# Side-chain swaps in a nanobody against a *Porphyromonas gingivalis* enzyme

The target is 2-C-methyl-D-erythritol 2,4-cyclodiphosphate synthase from *Porphyromonas gingivalis*, an enzyme of isoprenoid precursor synthesis. The site is mostly helical, with some loop residues, and mixes hydrophobic and charged side chains.

Target sequence: MKKPFRIGFGFDVHRLSEGYPLWMGGVRLEHSKGLEGHSDADVLIHAICDALLGAAALRDIGYHFPPSDPQYKGIDSKILLARAMELVRSQGYELGNIDATIAAEQPKLNPHIPDMQRVLAEVIQVEVSDISLKATTTEKLGFTGREEGISAYAVALLIAAV

The binder is a 123-residue nanobody with three binding loops, CDR1, CDR2 and CDR3. Numbering runs sequentially along each chain and follows no antibody scheme.

Starting binder sequence: EVQLVESGGRLVRTGGSLRLSCAASGFTDSIFLVGWFRQAPGKEREVVAAIVPRIGLPTHASFVKGRFTISRDNAKNTVYLQMNSLKPEDTAVYYCAAILGLTLNFDIRYDYWGQGTQVTVSS

Modelled complex:
Amino acid sequence: MKKPFRIGFGFDVHRLSEGYPLWMGGVRLEHSKGLEGHSDADVLIHAICDALLGAAALRDIGYHFPPSDPQYKGIDSKILLARAMELVRSQGYELGNIDATIAAEQPKLNPHIPDMQRVLAEVIQVEVSDISLKATTTEKLGFTGREEGISAYAVALLIAAV
Amino acid sequence: EVQLVESGGRLVRTGGSLRLSCAASGFTDSIFLVGWFRQAPGKEREVVAAIVPRIGLPTHASFVKGRFTISRDNAKNTVYLQMNSLKPEDTAVYYCAAILGLTLNFDIRYDYWGQGTQVTVSS
């Protein structure tokens, strides 16, 4: 019998550096620094993909998109998210909900959260209310507080489709 | 299976425009992603743009910088590449390729390729 619920957790972190664009939740943000990576380095989308893949027992995004493969250079993370959801659905599951947190000292993310929710809901093809996003600082502590990197944490609930 | 046929490649002058078409046939409902690639002589094949046809989600390589636009017409099972402000550096064979959505692995390798269409941009 197929299990009626599955859960997944994802974590990702990227270095924050000058000379890179800042993509977060599928939204381009104006900031003096951006996130390093072979893709657009959207740390929130990557954490969400890992939560979805984890819930489906399909490993993580790094397993599927090795940085050494040039065909993935600069890939839009929204495409990775759409793919992760297609795989979830092909296994007979739908998204229940996502709850995610971004840990960043700067830039301020709260004004952008509604746009991120809209973009993610559109890519996943669910209601905006199925996606909860939150932002927090680490109180100027550690690499986050020194603005050296941004991390994201995501939990995804899958519900067996009828 | 899926079959892809490109068309529209020809000789154009610098600054000109060209629209490429990628017509898909076969099990087209299975297509997850369609990409346009190009390969100049002696160069590696590189992605130009890609689109998720079911939801219309496009992406473009940074080197095209708004000069190229990928689009789709699902009723015709066709993906287009509108190429504006063409430069001699855009001279290449252009390929369309597809990834099917019904594979059981989380793999975004392009398994189906067209034959290619030549684009030549002259000064």
């Amino acid at each position: 019998m197929k299990k009626p619920f599955r859960i997944g957790f994802g974590f990702d972190v990227h270095r924050l550096s000058e000379g890179y664009p800042l993509w977060m939740g599928g939204v381009r943000l104006e900031h003096s620094k951006g996130l390093e990576g072979h893709s657009d380095a959207d740390v929130l989308i990557h954490a969400i993909c890992d939560a979805l893949l984890g819930a489906a027992a399909l490993r993580d995004i790094g397993y599927h998109f090795p940085p050494s493969d040039p065909q993935y250079k600069g890939i839009d993370s929204k495409i990775l998210l759409a793919r992760a959801m297609e795989l979830v659905r092909s296994q007979g599951y739908e998204l229940g909900n996502i709850d995610a947190t971004i840990a960043a000292e700067q830039p301020k993310l709260n004004p952008h959260i509604p746009d991120m929710q809209r973009v993610l809901a559109e890519v996943i093809q669910v209601e905006v209310s199925d996606i909860s996003l939150k932002a927090t600082t680490t109180e100027k502590l550690g690499f986050t507080g020194r603005e050296e990197g941004i991390s994201a944490y995501a939990v995804a609930l899958l519900i067996a489709a009828v | 299976e899926v079959q892809l046929v490109e068309s529209g490649g020809r000789l154009v002058r610098t600054g000109g425009s060209l629209r490429l078409s990628c017509a898909a046939s076969g099990f087209t409902d299975s297509i997850f992603l369609v990409g346009w690639f190009r390969q100049a002589p002696g160069k590696e094949r590189e992605v130009v743009a890609a689109i998720v046809p079911r939801i219309g989600l496009p992406t473009h390589a940074s080197f095209v910088k708004g000069r190229f636009t990928i689009s789709r017409d699902n009723a015709k099972n066709t993906v287009y590449l509108q190429m504006n402000s063409l430069k001699p550096e855009d001279t290449a064979v252009y390929y369309c390729a597809a990834i099917l959505g019904l594979t059981l692995n989380f793999d975004i390798r392009y398994d189906y390729w067209g034959q290619g269409t030549q684009v030549t941009v002259s000064s």

Every structure and binding outcome here comes from computation, and none is measured. Each design is made from and compared with the template, meaning the best design so far.

## CDR1 and CDR3 along the target's helices

Q: Design 1 combines Phe32→Met and Arg109→Gln. Phe32, in CDR1, rests against the target's Ala82, Arg83 and Glu86, while Arg109, in CDR3, grazes its Gln71 and Tyr72. What would you expect?

A: Expect much weaker binding, so the template stays. The binder can no longer be placed reliably on the target. Losing the broad aromatic face at position 32 is a plausible cause, but the two swaps are not separated.

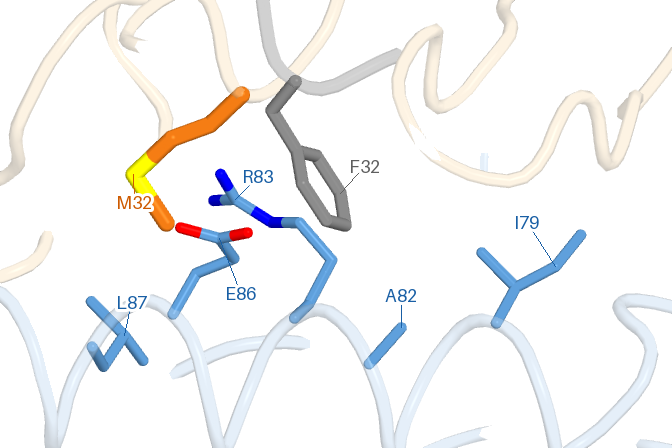
Phe32→Met, with the old side chain in gray, the new one in orange, and target residues Ile79, Ala82, Arg83, Glu86 and Leu87 in blue. The close-ups each come from a single predicted structure, whose polar contacts are dashed; the discussion ignores those that don't recur across predictions.

Q: Design 2 carries Leu100→Phe in CDR3, where the leucine makes a backbone hydrogen bond to the target's Arg83. What does this do to predicted affinity?

A: It leaves it about unchanged, and the swap is not kept. Phe100 makes the same bond, which probably depends little on which of these side chains is present.

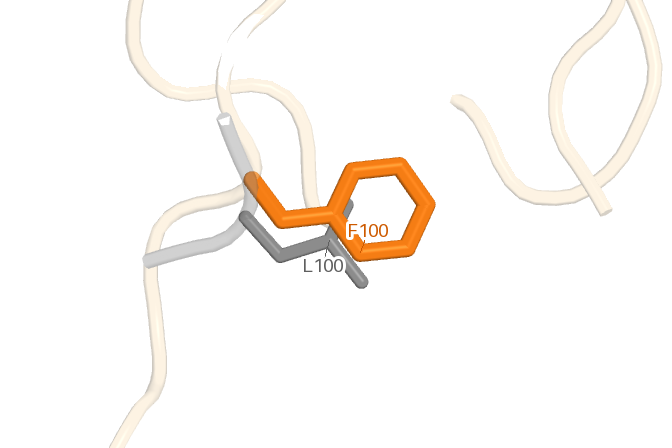
Leu100→Phe, with no target residue near enough to be drawn.

Q: Design 3 pairs Ala50→Phe with Phe106→Leu. Ala50, in CDR2, has no steady target contact. Phe106, in CDR3, sits among the target's Leu53, His64, Phe65, Arg83, Ala84 and Leu87, with a backbone hydrogen bond to His64. Does predicted binding go down?

A: Yes, it falls sharply, and both swaps are dropped. No dependable bound arrangement emerges. Leucine may fill this largely hydrophobic pocket less well than a ring, though the added bulk at position 50 could also disturb the nanobody.

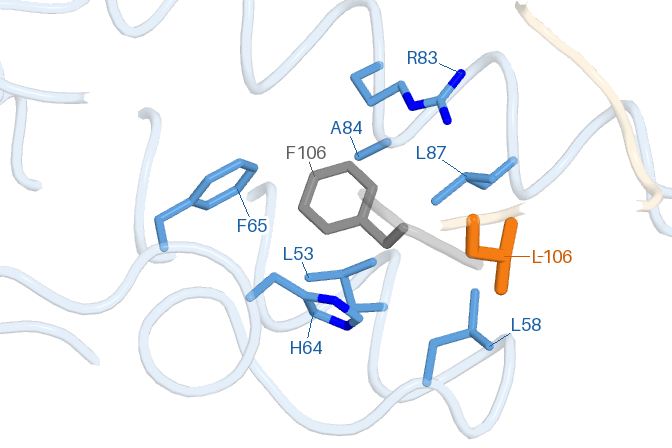
Phe106→Leu laid onto the template's pose, among target residues including Leu53, His64, Phe65 and Leu87.

Q: Design 4 makes the CDR3 swap Tyr110→Arg. The tyrosine only brushes the target's Gln71. How should this rank against the template?

A: Below it in predicted binding, so Tyr110 stays. The variant's placement is uncertain, and so faint a contact does not explain the loss. Tyrosine might help support the shape of CDR3.

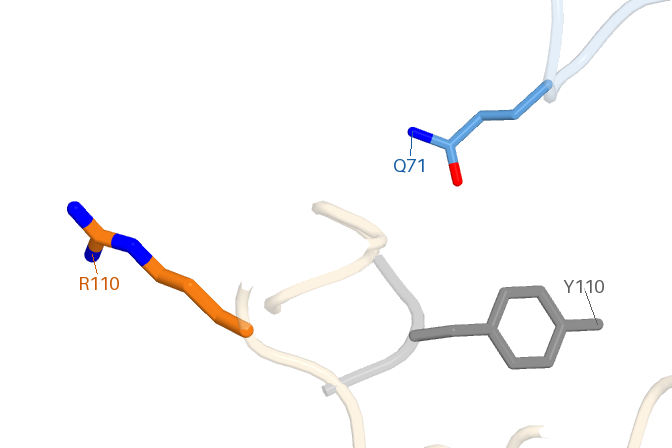
Tyr110→Arg laid onto the template's pose, beside the target's Gln71.

Q: Design 5 has Phe32→Asp alone, replacing the ring that lies against the target's Ala82, Arg83 and Glu86. Should we expect a boost in binding?

A: No, expect a steep decline, and Phe32 is retained. The variant has no trustworthy position on the target. Aspartate could in principle pair with the target's Arg83, but it probably gives up nonpolar contact while bringing negative charge close to Glu86.

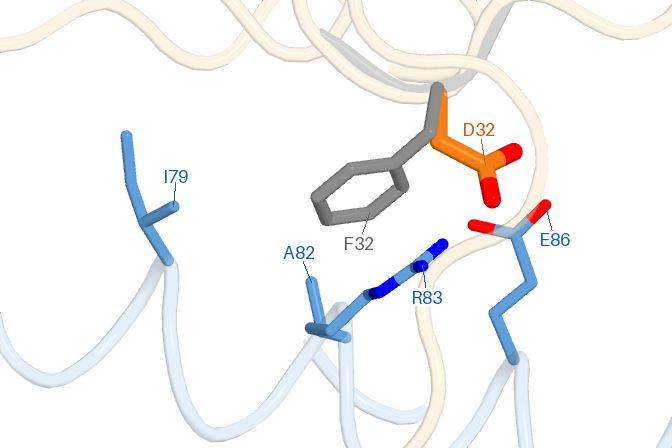
Phe32→Asp laid onto the template's pose, with target residues Ile79, Ala82, Arg83 and Glu86.

## The middle of CDR3 and the other loops

Q: Design 6 introduces Asp107→Ile in CDR3, where the aspartate has a backbone hydrogen bond to the target's Arg83. What is the verdict?

A: Neutral: predicted binding is about the same, and the template stands. Ile107 only skims the target's His64, Tyr72 and Arg83. That arginine also loses its bond with binder Leu100 and its packing with binder Phe106. In return, Phe106 reaches the target's Leu58 and binder Arg109 meets its Gln71, so gains and losses may cancel.

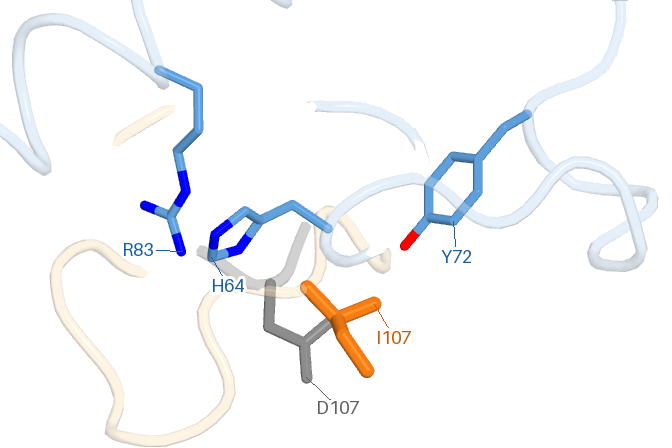
Asp107→Ile, near target residues His64, Tyr72 and Arg83.

Q: Design 7 joins Phe32→Val with Phe106→Arg. The first ring lies on the target helix around Ala82, and the second occupies the pocket lined by its Leu53, Phe65 and Leu87. What would you expect of this pair?

A: Expect far weaker binding; neither swap is carried forward. The complex cannot be modelled with confidence. Valine probably covers too little of the helix, and arginine would bring charge into a mostly nonpolar pocket beside the target's Arg83. Either could account for the loss.

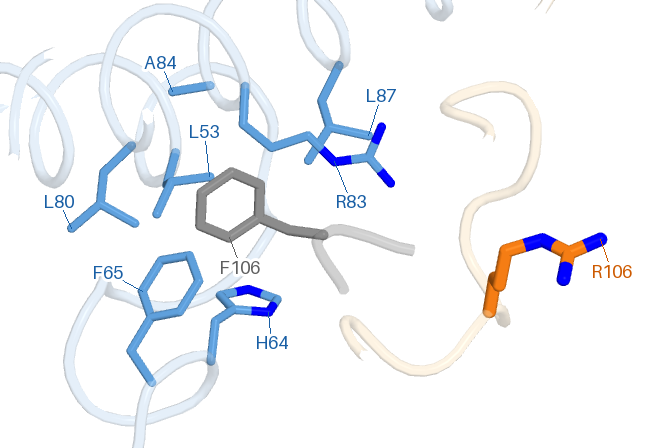
Phe106→Arg laid onto the template's pose, among target residues including Leu53, Phe65, Arg83 and Leu87.

Q: Design 8 makes two CDR3 swaps, Leu100→Ser and Asn105→Thr. Leu100 has its backbone bond to the target's Arg83, and Asn105 lightly contacts the target's Arg83 and Leu87. What happens to predicted affinity?

A: It rises, and this design becomes the template. Ser100 and Thr105 keep their predecessors' contacts, while binder Phe106 and Ile108 both gain contact with the target's Leu80. The swaps may help the loop seat its hydrophobic residues, though neither can be credited alone.

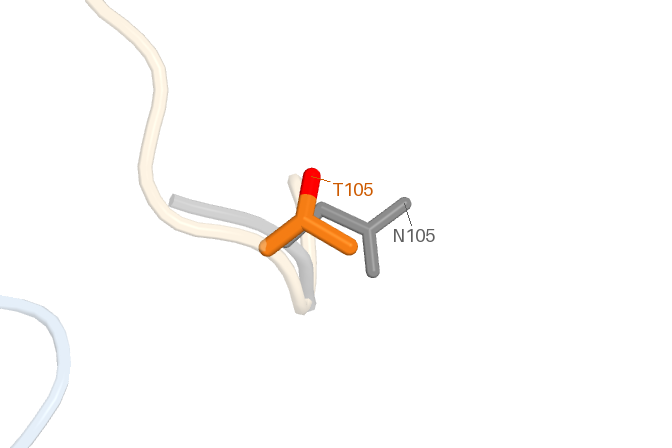
Asn105→Thr, with no target residue close enough to appear.

Q: Design 9 carries Arg54→Asn in CDR2. The binder's arginine sits near another positive charge, the target's Arg89. Does predicted binding go down?

A: No, it stays roughly level, and Arg54 remains. Asn54 has no steady target contact. Binder Thr103 gains packing with the target's Arg83 and a backbone bond to its Ser90, and binder Arg109 forms a salt bridge with its Asp69. Binder Ile108, however, leaves the target's Leu80. The repulsion may be mild, or its relief may be offset.

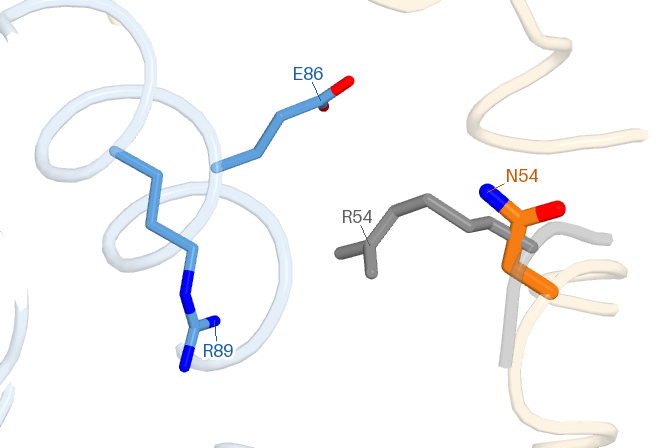
Arg54→Asn, beside target residues Glu86 and Arg89.

Q: Design 10 combines Thr103→Ser and Ile108→Asn in CDR3. Thr103 hydrogen-bonds to the target's Arg83, and Ile108 nestles against its Phe65, Ile75, Leu80 and Arg83. Where should this rank?

A: Below the template in predicted binding, so it is set aside. Ser103 has a backbone bond to the target's Arg83. Asn108 instead meets the target's Asp69, hydrogen-bonding to it and making a backbone bond to Gln71. Binder Phe106 loses the target's Leu53, Leu80 and Ala84. The new polar contacts seem a poor trade for hydrophobic packing, although Ser103 may contribute.

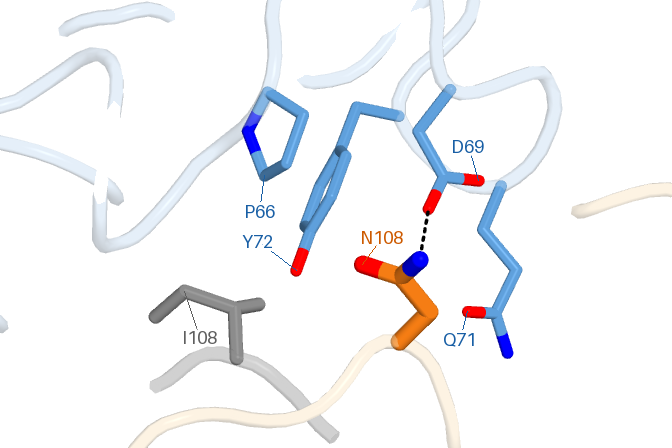
Ile108→Asn, with the old binder laid onto the new pose, near target residues Pro66, Asp69, Gln71 and Tyr72.

## Around the helix bearing the target's Arg83

Q: Design 11 pairs Phe32→Arg with Arg54→Tyr. Phe32 now covers the target's Ile79, Ala82, Arg83 and Glu86, and Arg54 is still near its Arg89. Should we expect a boost in binding?

A: No, expect a large decline, leaving the template as it is. No convincing bound structure results. Arg32 might pair with the target's Glu86, but it would replace a nonpolar ring with a positive charge beside Arg83. That is the likelier problem, though tolerance of asparagine at binder position 54 does not clear the bulkier tyrosine.

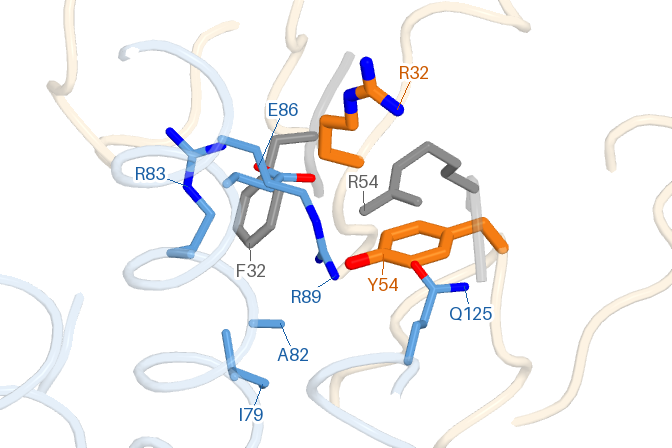
Phe32→Arg and Arg54→Tyr, with target residues including Ile79, Arg83, Glu86, Arg89 and Gln125.

Q: Design 12 shortens a CDR3 side chain with Ile99→Val. The isoleucine makes only glancing contact with the target's Arg83. What is the verdict?

A: Favorable: predicted binding improves, and Val99 joins the template. Valine has no steady target contact itself. Binder Phe106 gains the target's Ile61, while binder Ile108 loses its Leu80. The effect looks indirect, perhaps a shift in how the loop seats Phe106.

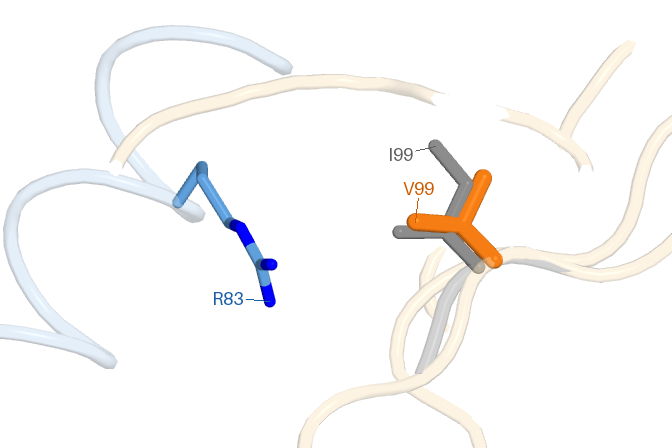
Ile99→Val, near the target's Arg83.

Q: Design 13 uses Phe32→Tyr, adding a hydroxyl to the ring that lies on the target's Ile79, Ala82, Arg83 and Glu86. What would you expect?

A: Expect much weaker binding, so Phe32 stays. Tyr32 hydrogen-bonds to the target backbone at Ile79 and Arg83, and binder Asp107 gains a bond to the target's Tyr72. However, binder Tyr32 and Leu57 lack packing with the target's Ile79, and binder Thr59 and Ser100 lose their bonds to its Asp76 and Arg83, respectively. Making room for the hydroxyl probably displaces the neighboring loops.

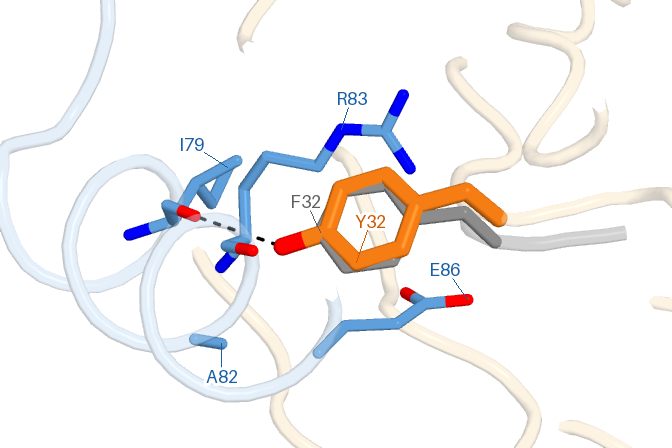
Phe32→Tyr, against target residues Ile79, Ala82, Arg83 and Glu86.

Q: Design 14 places Gly101→Lys in CDR3, where glycine just reaches the target's Arg83 and Glu86. What does this do to predicted affinity?

A: It leaves it essentially unchanged, and Gly101 is kept. Lys101 lies against the target's Glu86 and forms a salt bridge with it. The cost of drawing charges out of water and restraining a flexible side chain may cancel the benefit.

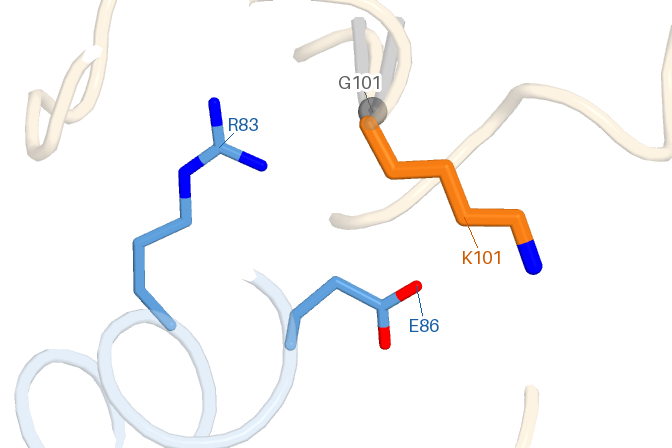
Gly101→Lys, beside target residues Arg83 and Glu86.

Q: Design 15 combines Gly101→Ile and Ile108→Thr. Gly101 skirts the target's Arg83 and Glu86, while Ile108 contacts its Phe65, Tyr72, Ile75 and Arg83, with a backbone bond to Tyr72. Does predicted binding go down?

A: Yes, by a large margin, and the template holds. The binder's position becomes uncertain. Threonine offers less hydrophobic surface at position 108, echoing the asparagine variant, but a branched isoleucine at 101 could also strain the loop.

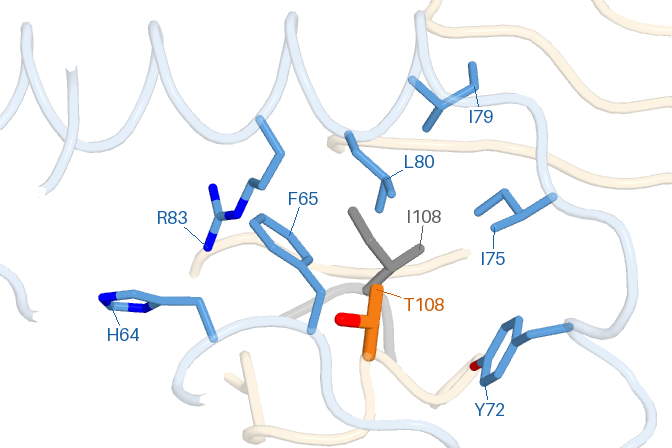
Ile108→Thr, among target residues including Phe65, Tyr72, Ile75 and Arg83.

## The whole interface

The best overall is design 12, carrying Ile99→Val, Leu100→Ser and Asn105→Thr. It ranks far above the start in predicted binding, and its modelled interface is moderately confident.

Final binder sequence: EVQLVESGGRLVRTGGSLRLSCAASGFTDSIFLVGWFRQAPGKEREVVAAIVPRIGLPTHASFVKGRFTISRDNAKNTVYLQMNSLKPEDTAVYYCAAVSGLTLTFDIRYDYWGQGTQVTVSS

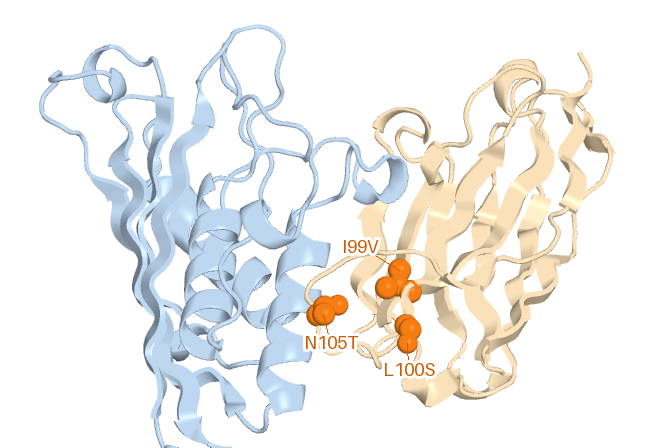
The final complex, with the target in pale blue, the binder in pale orange, and side chains that differ from the start as orange spheres.

The predictions favor hydrophobic side chains at binder positions 32, 106 and 108, gathered around the target's Arg83. The evidence is firmest for phenylalanine at 32, where both aspartate and tyrosine are very costly on their own. Phenylalanine appears to suit the pocket at 106, and isoleucine the adjoining patch at 108, though both positions change only in paired swaps.

Binder Ser100, Thr103 and Asp107 add hydrogen bonds to the target's Arg83, mostly through backbone, and binder Arg109 pairs with its Asp69. Binder Leu33, Ile55, Leu57 and Thr59 extend the modelled interface but are never varied. Within CDR3, the predictions prefer valine at 99, serine at 100 together with threonine at 105, and tyrosine over arginine at 110, probably for their effects on loop shape.

The computed results argue against making the hydrophobic anchors smaller, polar or charged. They also give little reason to chase an extra salt bridge or hydrogen bond, especially when it costs nonpolar packing.